Adenain and a Nanobody: Worked Questions on Binder Design

Target, adenain from Trichonephila clavipes (possibly one domain of it): MDGNQIQFILSHDPVTAPFFRGVYASDTIPILKKKSTIVVNLDASSQPGSHWLAFYHENNCIEFFDSYGYPPEYYGEGFRDFVSKFSTVSWNCIPFQSPTSNVCGAYCIYFIFKRSQGNSMYSITNTLLHCQKNDFRIFQFVKKRYGVRMIFRQ
Starting binder, a nanobody, numbered sequentially along the chain: QVQLQESGGGLVQAGGSLRLSCAASGSSDPLDRMDWDRQAPGKQRELVATIYSSGSKTYADSVKGRFTISRDNAKNTVYLQMNSLKPEDTAVYYCNARFLNRYGIMTLYWGQGTQVTVSS

Structure prediction before any mutation:
């Protein structure tokens, strides 16, 4: 799943579109001042996408969702610097995605969809913790809801 | 609500010492780690020292041997002992604390900062 697919999906879903600001490279992340969501590639704008990360912002609090469960600073000082501008930063420490699967973009879409519905990060994380085969479930969610041509790889 | 209160900043002559304190309150979640960061005028924020819940400590190369991080669990307070201060140590010093909840969510809170000024 590439950045153009993610951009199209989240910009056209009536649940996510009101808050979605776009897909960005790691060196182009915008200033966030309102309730908003973004998807970020860990690579700089001159690079092809390698891993997708999701952010939710509200009231100077930033939530960072990574399907691999790493902290923002794991991906470099740019991410550490970005999140340091907010009074509160939250992220999932538990990995949900298998290291061999190709569904990180789908996880970002799932997180943003659920968060845009009003579910808390805690509720979303708790659901993922208590479900089996999350990679396949997350792949099926995106395929069923958006009709995207995707190949599930484990 | 988690609150972090820094204290102990001020003006000191080069070669002098200061002790910063950061008191944490308002969390029922376990403390995972506490950091001291600093930001000099016109520069990016820099990690200075970390103390983990295990008691392990790490330091930036620029402060090794001069700064010591420590913690008092009874007071929920972390300290930064700064010795042999140099003008280059002039910055706003921020504490931050990370709390891990039962859902695997880490939350980081920042203090408001305390000014340290080292005169030559």
């Amino acid at each position: 799943m590439d950045g153009n697919q993610i951009q199209f999906i989240l910009s056209h879903d009536p649940v996510t579109a009101p808050f979605f600001r776009g897909v960005y490279a790691s060196d182009t992340i915008p200033i966030l001042k309102k309730k908003s969501t973004i998807v970020v590639n860990l690579d700089a704008s001159s690079q092809p996408g390698s891993h997708w990360l999701a952010f939710y912002h509200e009231n100077n609090c930033i939530e960072f969702f990574d399907s691999y469960g790493y902290p923002p600073e794991y991906y470099g000082e740019g991410f550490r610097d970005f999140v340091s501008k907010f009074s509160t930063v939250s992220w999932n420490c538990i990995p949900f995605q298998s290291p061999t699967s190709n569904v990180c973009g789908a996880y970002c879409i799932y997180f943003i969809f659920k968060r845009s519905q009003g579910n808390s990060m805690y509720s979303i994380t708790n659901t993922l913790l208590h479900c089996q085969k999350n990679d396949f479930r997350i792949f099926q969610f995106v395929k069923k809801r958006y009709g995207v041509r995707m190949i599930f790889r484990q | 609500q988690v609150q972090l209160q820094e204290s102990g900043g001020g003006l000191v002559q080069a070669g002098g010492s200061l002790r910063l304190s950061c008191a944490a309150s308002g969390s029922s979640d376990p403390l995972d780690r506490m950091d001291w960061d600093r930001q000099a005028p016109g520069k990016q924020r820099e990690l200075v020292a970390t103390i983990y819940s295990s008691g392990s400590k790490t330091y930036a190369d620029s402060v090794k041997g001069r700064f010591t991080i420590s913690r008092d669990n009874a007071k929920n307070t972390v300290y930064l002992q700064m010795n042999s201060l140099k003008p280059e140590d002039t910055a706003v010093y921020y504490c931050n604390a990370r709390f891990l909840n039962r859902y695997g969510i880490m939350t980081l809170y920042w203090g408001q900062g305390t000014q340290v000024t080292v005169s030559s």

Every structure and every verdict on binding below is computed, and nothing was measured, so whether any of these designs really binds is unknown.

Trial 1. Q: The current lead is the starting design. Three CDR3 replacements are made together: Arg98 to Leu, Asn101 to Trp and Leu108 to Asn. Arg98 forms a salt bridge with the target's Glu73 and rests on its Trp91; Asn101 sits against Tyr122; Leu108 covers Trp91 and shares a backbone hydrogen bond with Val89. Is predicted binding better afterwards, or not?
A: Not. It is predicted to be far worse, and the lead stands. Leu98 still touches Trp91 but has no charge to offer Glu73, Trp101 stays on Tyr122, and Asn108 keeps only the backbone bond. The likely cost is the lost charge pair and the lost greasy cover on Trp91, though the three changes cannot be separated.

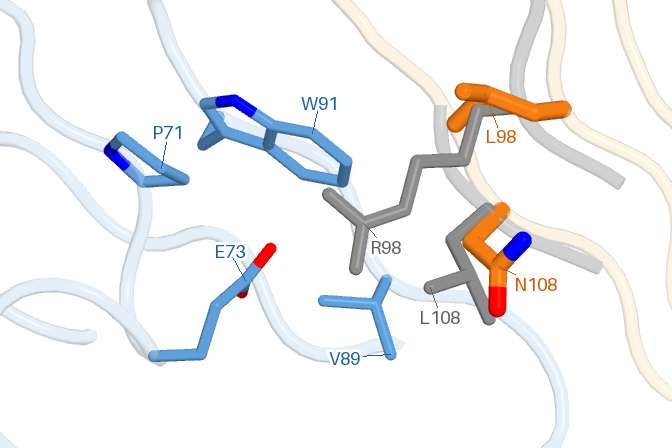
Close-up of Leu108 to Asn and Arg98 to Leu, with old side chains gray, new ones orange, and the target's Pro71, Glu73, Val89 and Trp91 blue. Here and below, any dashes link polar atoms that lie close in one sampled model; the text counts only contacts that most of the models share.

Trial 2. Q: Arg33 to Asn in CDR1 is combined with Met106 to Gln and Tyr109 to Asn in CDR3. Arg33 only grazes the target's Glu73, Met106 lies on Trp91 and Cys93 and pairs with Trp91 through the backbone, and Tyr109 rests on Thr88. Determine whether this variant retains, exceeds or falls short of the current lead's predicted binding.
A: It falls far short, and the lead stands. The model no longer places the binder with confidence, so no new contacts can be read. A plausible reason is that two hydrophobic contact residues become polar amides, but the trial does not show which replacement matters most.

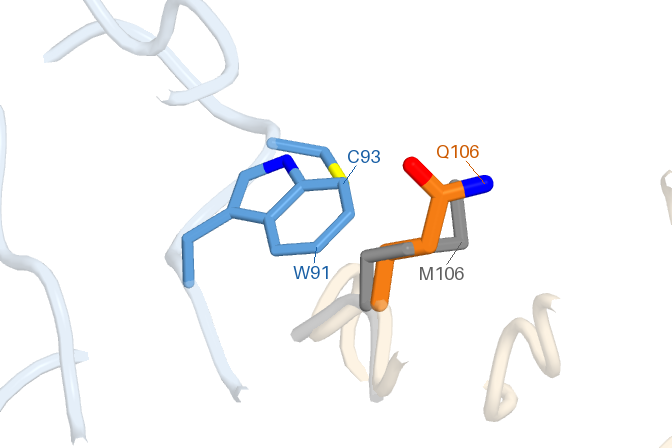
Close-up of Met106 to Gln, with the target's Trp91 and Cys93.

Trial 3. Q: I wonder if you could help me understand the effect of Arg98 to Ser, Ile105 to Val and Tyr109 to Lys, all in CDR3, on how well the binder is predicted to recognise the target. In the current lead, Arg98 holds Glu73 and Trp91, Ile105 nestles among Met121, Tyr122 and Thr125, and Tyr109 covers Thr88.
A: Predicted recognition suffers badly, and the lead stands. Ser98 has no steady contact, Val105 reaches only Thr125, and Lys109 merely skims Ser87 and Thr88. The binder's Tyr103 gains a hydrogen bond to Tyr122 and a contact with His130, evidently too little to compensate. Shorter side chains at 98 and 105 probably leave target surface uncovered.

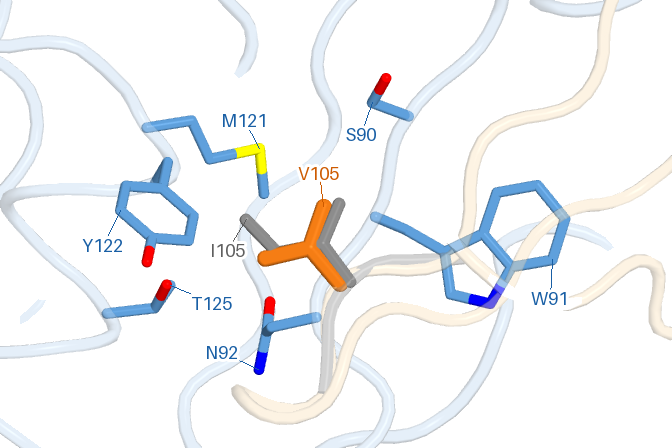
Close-up of Ile105 to Val, with the target's Ser90, Trp91, Asn92, Met121, Tyr122 and Thr125.

Trial 4. Q: Assume Leu100 to Asp were introduced alone. This CDR3 leucine rests against the target's Cys93 in the current lead. Is binding predicted to drop?
A: No, it is predicted to stay level, and the lead is kept unchanged. Asp100 hardly meets Cys93, and the binder's Tyr103 and Ile105 each lose one neighbor, Asn126 and Thr125 respectively. The inference is that the leucine's hydrophobic contact contributes little here.

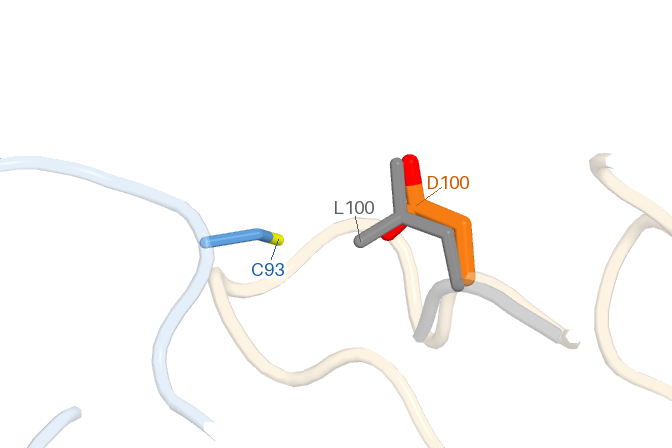
Close-up of Leu100 to Asp, with the target's Cys93.

Trial 5. Q: Three CDR3 replacements arrive together: Gly104 to Met, Ile105 to Glu and Thr107 to Tyr. Gly104 pairs with the target's Cys93 through the backbone, Ile105 fills the space by Met121, Tyr122 and Thr125, and Thr107 hydrogen-bonds to Ser90. Is this variant a predicted improvement over the current lead?
A: No, it is a large step backward, and the lead stands. The binder again has no trustworthy placement, so its contacts cannot be described. Charge at 105, where the lead has a hydrophobic residue, and added bulk at 104 and 107 are all possible causes.

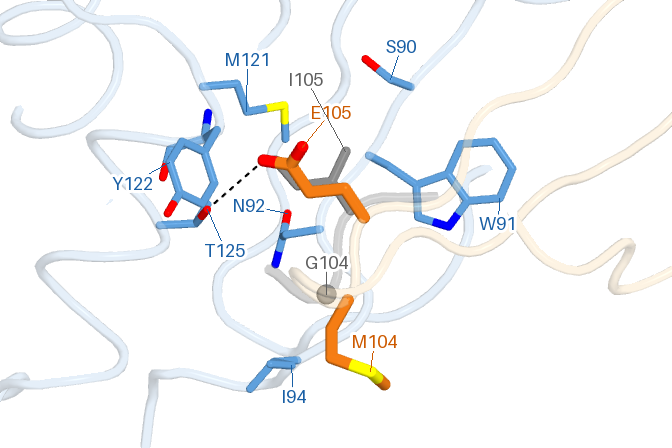
Close-up of Ile105 to Glu and Gly104 to Met, with the target's Ser90, Trp91, Asn92, Ile94, Met121, Tyr122 and Thr125.

Trial 6. Q: Is predicted binding better after Lys57 to Ile in CDR2 with Tyr103 to Val in CDR3, or not? Lys57 has no steady contact with the target, while Tyr103 lies on Tyr122 and Asn126.
A: Better, yes. Both replacements are carried forward in a new lead. Ile57 still touches nothing steadily; Val103 keeps Tyr122 and Asn126 and adds Leu129, while Leu100 loses Cys93. A compact hydrophobic side chain may suit Leu129, but the pair shares the credit.

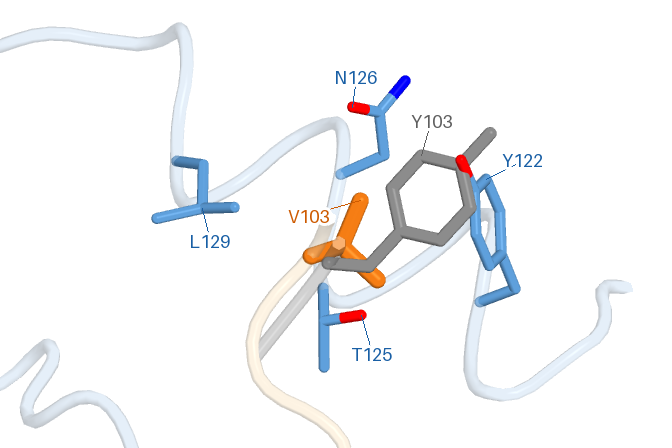
Close-up of Tyr103 to Val, with the target's Tyr122, Thr125, Asn126 and Leu129.

Trial 7. Q: To the current lead are added Met34 to Arg in CDR1 and, in CDR3, Phe99 to Tyr and Arg102 to Asp. Met34 and Phe99 make no steady target contact, and Arg102 only brushes Tyr122. Determine whether the variant retains, exceeds or falls short of the lead's predicted binding.
A: It retains it, so none of the three is adopted. Asp102 gains a hydrogen bond to Tyr122 and rests on it, while Arg34 and Tyr99 stay out of contact. Meanwhile the binder's Arg98 loses both Glu73 and Trp91, and Met106 loses Cys93. Gains and losses may roughly cancel.

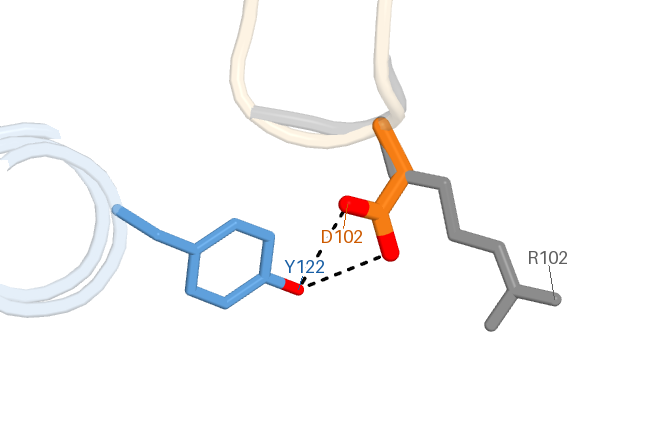
Close-up of Arg102 to Asp, with the target's Tyr122.

Trial 8. Q: I wonder if you could help me understand the effect of Ser56 to Thr in CDR2 and Phe99 to Tyr in CDR3 on the binder's predicted recognition of the target. Neither original residue has a steady target contact.
A: Predicted recognition looks essentially the same, and the lead is unchanged. Thr56 and Tyr99 also stay clear of the target. Both replacements add little more than a methyl or a hydroxyl group, which fits a neutral result.

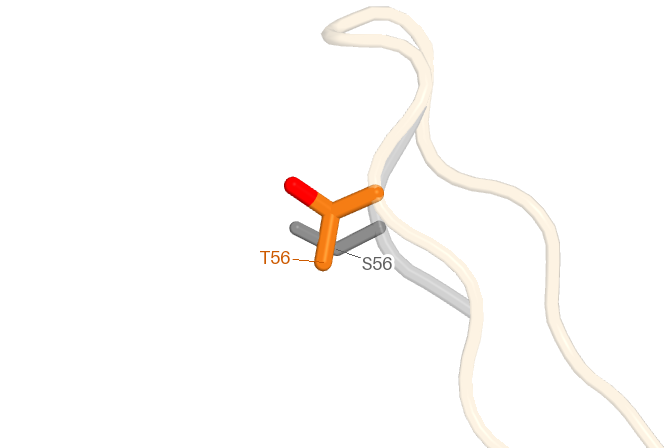
Close-up of Ser56 to Thr, with no target residue close enough to be drawn.

Trial 9. Q: Assume Asp32 to Ile in CDR1 were introduced with Phe99 to Tyr and Arg102 to Asp in CDR3. Asp32 and Phe99 lack steady target contacts, and Arg102 just brushes Tyr122. Is binding predicted to drop?
A: No, it is predicted to rise, and all three enter the new lead. Asp102 again hydrogen-bonds to Tyr122 and rests on it; Ile32 and Tyr99 remain out of contact. That bond alone did not bring a gain in trial 7, but here Arg98 keeps its contacts, which may be the difference. No single replacement can be credited.

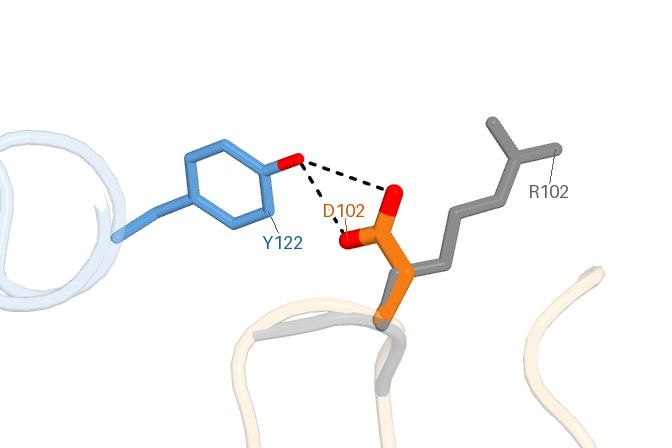
Close-up of Arg102 to Asp, with the target's Tyr122.

Trial 10. Q: Gly104 to Val and Tyr109 to Trp, both in CDR3, are tried on the current lead. Gly104 pairs with Cys93 through the backbone, and Tyr109 covers Thr88. Is the variant a predicted improvement?
A: No, it is a large step backward, and the lead stands. Val104 keeps the backbone bond and adds Ile94, Tyr122 and Leu129; Trp109 stays on Thr88; the binder's Gln44 gains a hydrogen bond to Asp81. Yet Asn101 loses Tyr122, and Val103 loses Tyr122 and Asn126. The new side chain at 104 may be crowding its neighbors.

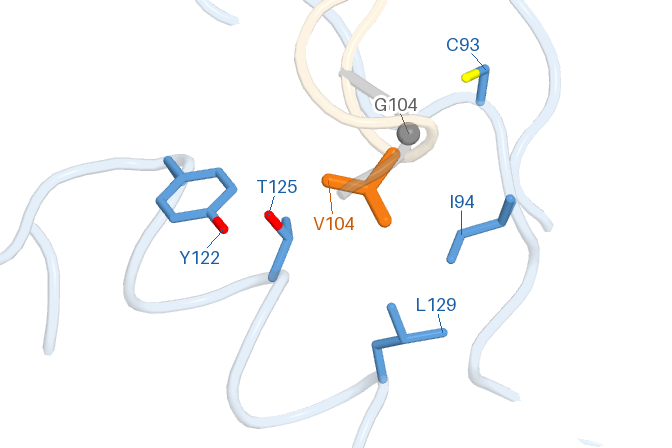
Close-up of Gly104 to Val, with the target's Cys93, Ile94, Tyr122, Thr125 and Leu129.

Trial 11. Q: Is predicted binding better after Met34 to Arg alone, or not? This CDR1 methionine has no steady contact with the target.
A: Better, yes, and Arg34 joins the lead. It makes no steady target contact either, so the contacts do not explain the gain. The same replacement sat in the level group of trial 7, so its value may depend on the rest of the binder.

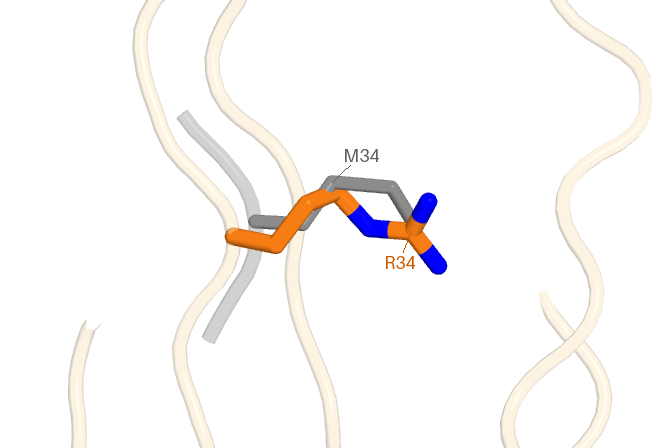
Close-up of Met34 to Arg, with no target residue close enough to be drawn.

Trial 12. Q: Asn101 to Phe, Gly104 to Ile and Ile105 to Met are made together in CDR3. Asn101 sits on Tyr122, Gly104 bonds to Cys93 through the backbone, and Ile105 touches Met121, Tyr122 and Thr125. Determine whether the variant retains, exceeds or falls short of the current lead's predicted binding.
A: It falls far short, and the lead stands. Phe101 keeps Tyr122, and Ile104 keeps its backbone bond while reaching Ile94, Thr125, Asn126 and Leu129. Met105 loses Thr125, and Val103 loses all its contacts. A salt bridge from the binder's Asp37 to Arg80 and a Leu108 contact with Val89 do not rescue it. As in trial 10, bulk at 104 seems to displace Val103.

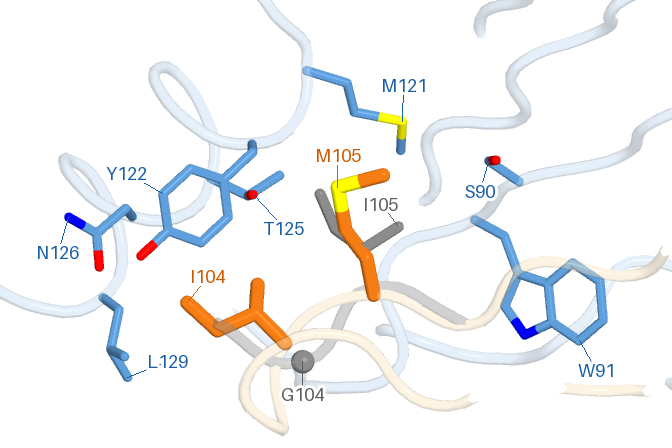
Close-up of Gly104 to Ile and Ile105 to Met, with the target's Ser90, Trp91, Met121, Tyr122, Thr125, Asn126 and Leu129.

Trial 13. Q: I wonder if you could help me understand the effect of Val103 to Met on predicted recognition of the target. In the current lead this CDR3 valine touches Tyr122, Asn126 and Leu129.
A: Predicted recognition looks essentially the same, and Val103 stays. Met103 keeps all three neighbors and adds Thr125. Both side chains are hydrophobic and unbranched by any ring, which may be why the site accepts either.

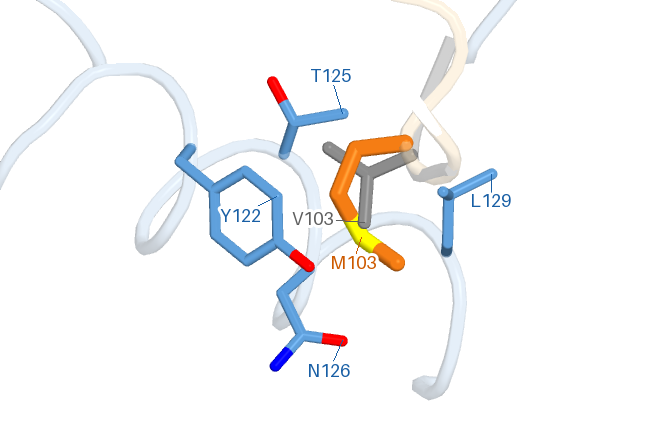
Close-up of Val103 to Met, with the target's Tyr122, Thr125, Asn126 and Leu129.

Trial 14. Q: Assume Thr58 to Asp were introduced in CDR2, where the threonine has no steady target contact. Is binding predicted to drop?
A: No, it is predicted to stay level, and the lead is unchanged. Asp58 is also out of contact, which fits a neutral result; the binder's Leu108 picks up Val89 without visible benefit.

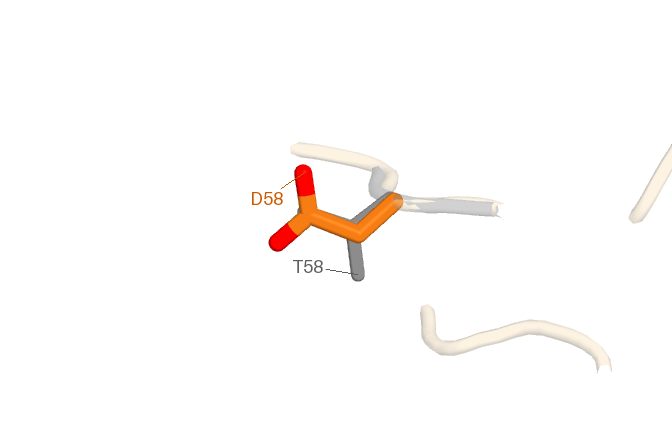
Close-up of Thr58 to Asp, with no target residue close enough to be drawn.

Trial 15. Q: Leu108 to Trp is tried alone in CDR3. The leucine covers Trp91 and shares a backbone hydrogen bond with Val89. Is the variant a predicted improvement over the current lead?
A: No, it is a step backward, and Leu108 stays. Trp108 keeps both interactions and adds contacts with Glu73 and Val89, and Asp37 forms a salt bridge with Arg80. More contacts, then, do not mean better predicted binding; the larger ring system may simply fit less well.

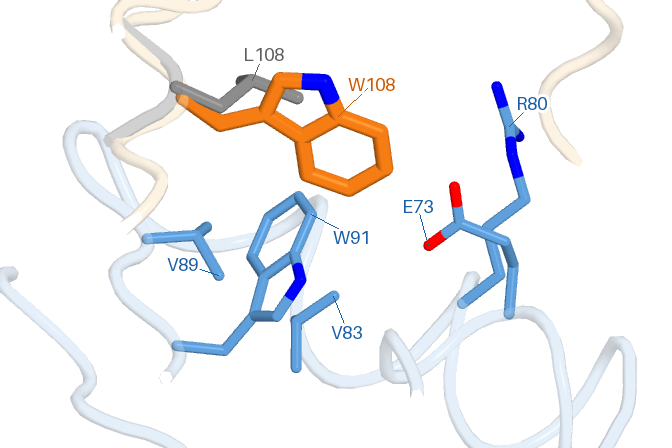
Close-up of Leu108 to Trp, with the target's Glu73, Arg80, Val83, Val89 and Trp91.

Trial 16. Q: Is predicted binding better after Val103 to Tyr, or not? This restores the starting residue at 103 within the current lead, where the valine touches Tyr122, Asn126 and Leu129.
A: Not. It is predicted to be worse, and Val103 stays. Tyr103 keeps Tyr122 and Asn126 but loses Leu129, while Asn101 and Asp102 both lose Tyr122. The bulkier aromatic side chain probably disturbs its neighbors.

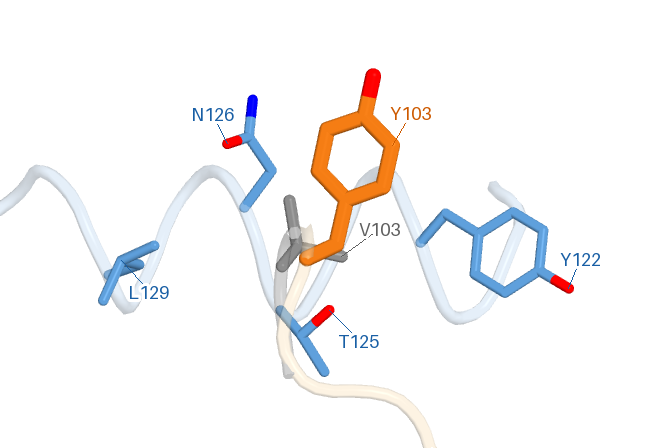
Close-up of Val103 to Tyr, with the target's Tyr122, Thr125, Asn126 and Leu129.

The overall best is the lead set in trial 11, predicted to bind far better than the start. It carries Asp32 to Ile, Met34 to Arg, Lys57 to Ile, Phe99 to Tyr, Arg102 to Asp and Tyr103 to Val.

Final design: QVQLQESGGGLVQAGGSLRLSCAASGSSDPLIRRDWDRQAPGKQRELVATIYSSGSITYADSVKGRFTISRDNAKNTVYLQMNSLKPEDTAVYYCNARYLNDVGIMTLYWGQGTQVTVSS

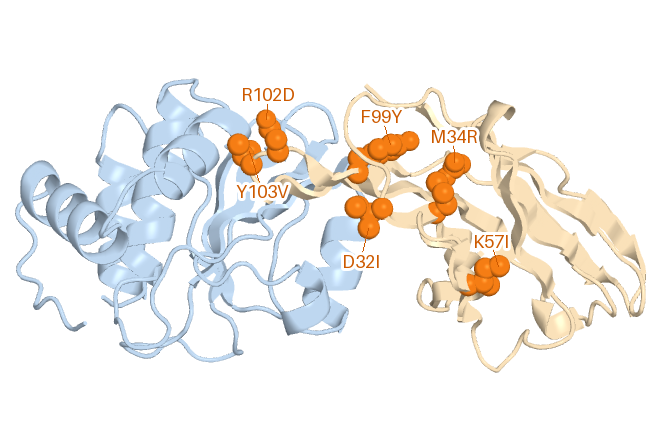
The whole final complex, target pale blue and binder pale orange, with the side chains that differ from the start as orange spheres.

What does this target want from a binder? The predictions favor a CDR3 that carries most of the interface. At 103 they favor a compact, ring-free hydrophobic residue: Val and Met are level, and Tyr alone is worse. At 108 they favor Leu against Trp91, since Trp alone is worse and Asn fell in a failing group.

Other preferences are less certain, because the replacements came in groups. Arg98 suits acidic Glu73, and both groups that removed it did far worse. Gly104 is best left without a side chain: Met, Val and Ile all appeared in groups that did far worse, even where the backbone bond survived. Ile105 likewise looks better than Val, Glu or Met, and Asn101 better than Trp or Phe. Met106, Thr107 and Tyr109 are also safer kept. Asp102, with its hydrogen bond to Tyr122, belongs to a winning group but also to a level one.

Position 100 tolerates Asp, at least in the starting design. Away from the contacts, Arg34 helps for reasons the contacts do not show, while 58 is indifferent to Asp. Avoid bulk at 104, polar or charged residues in place of the hydrophobic ones facing Trp91 and Tyr122, and counting contacts as if each were a gain. The salt bridge between the binder's Asp37 and the target's Arg80 is a caution: it appears in two losing variants and is absent from the final design.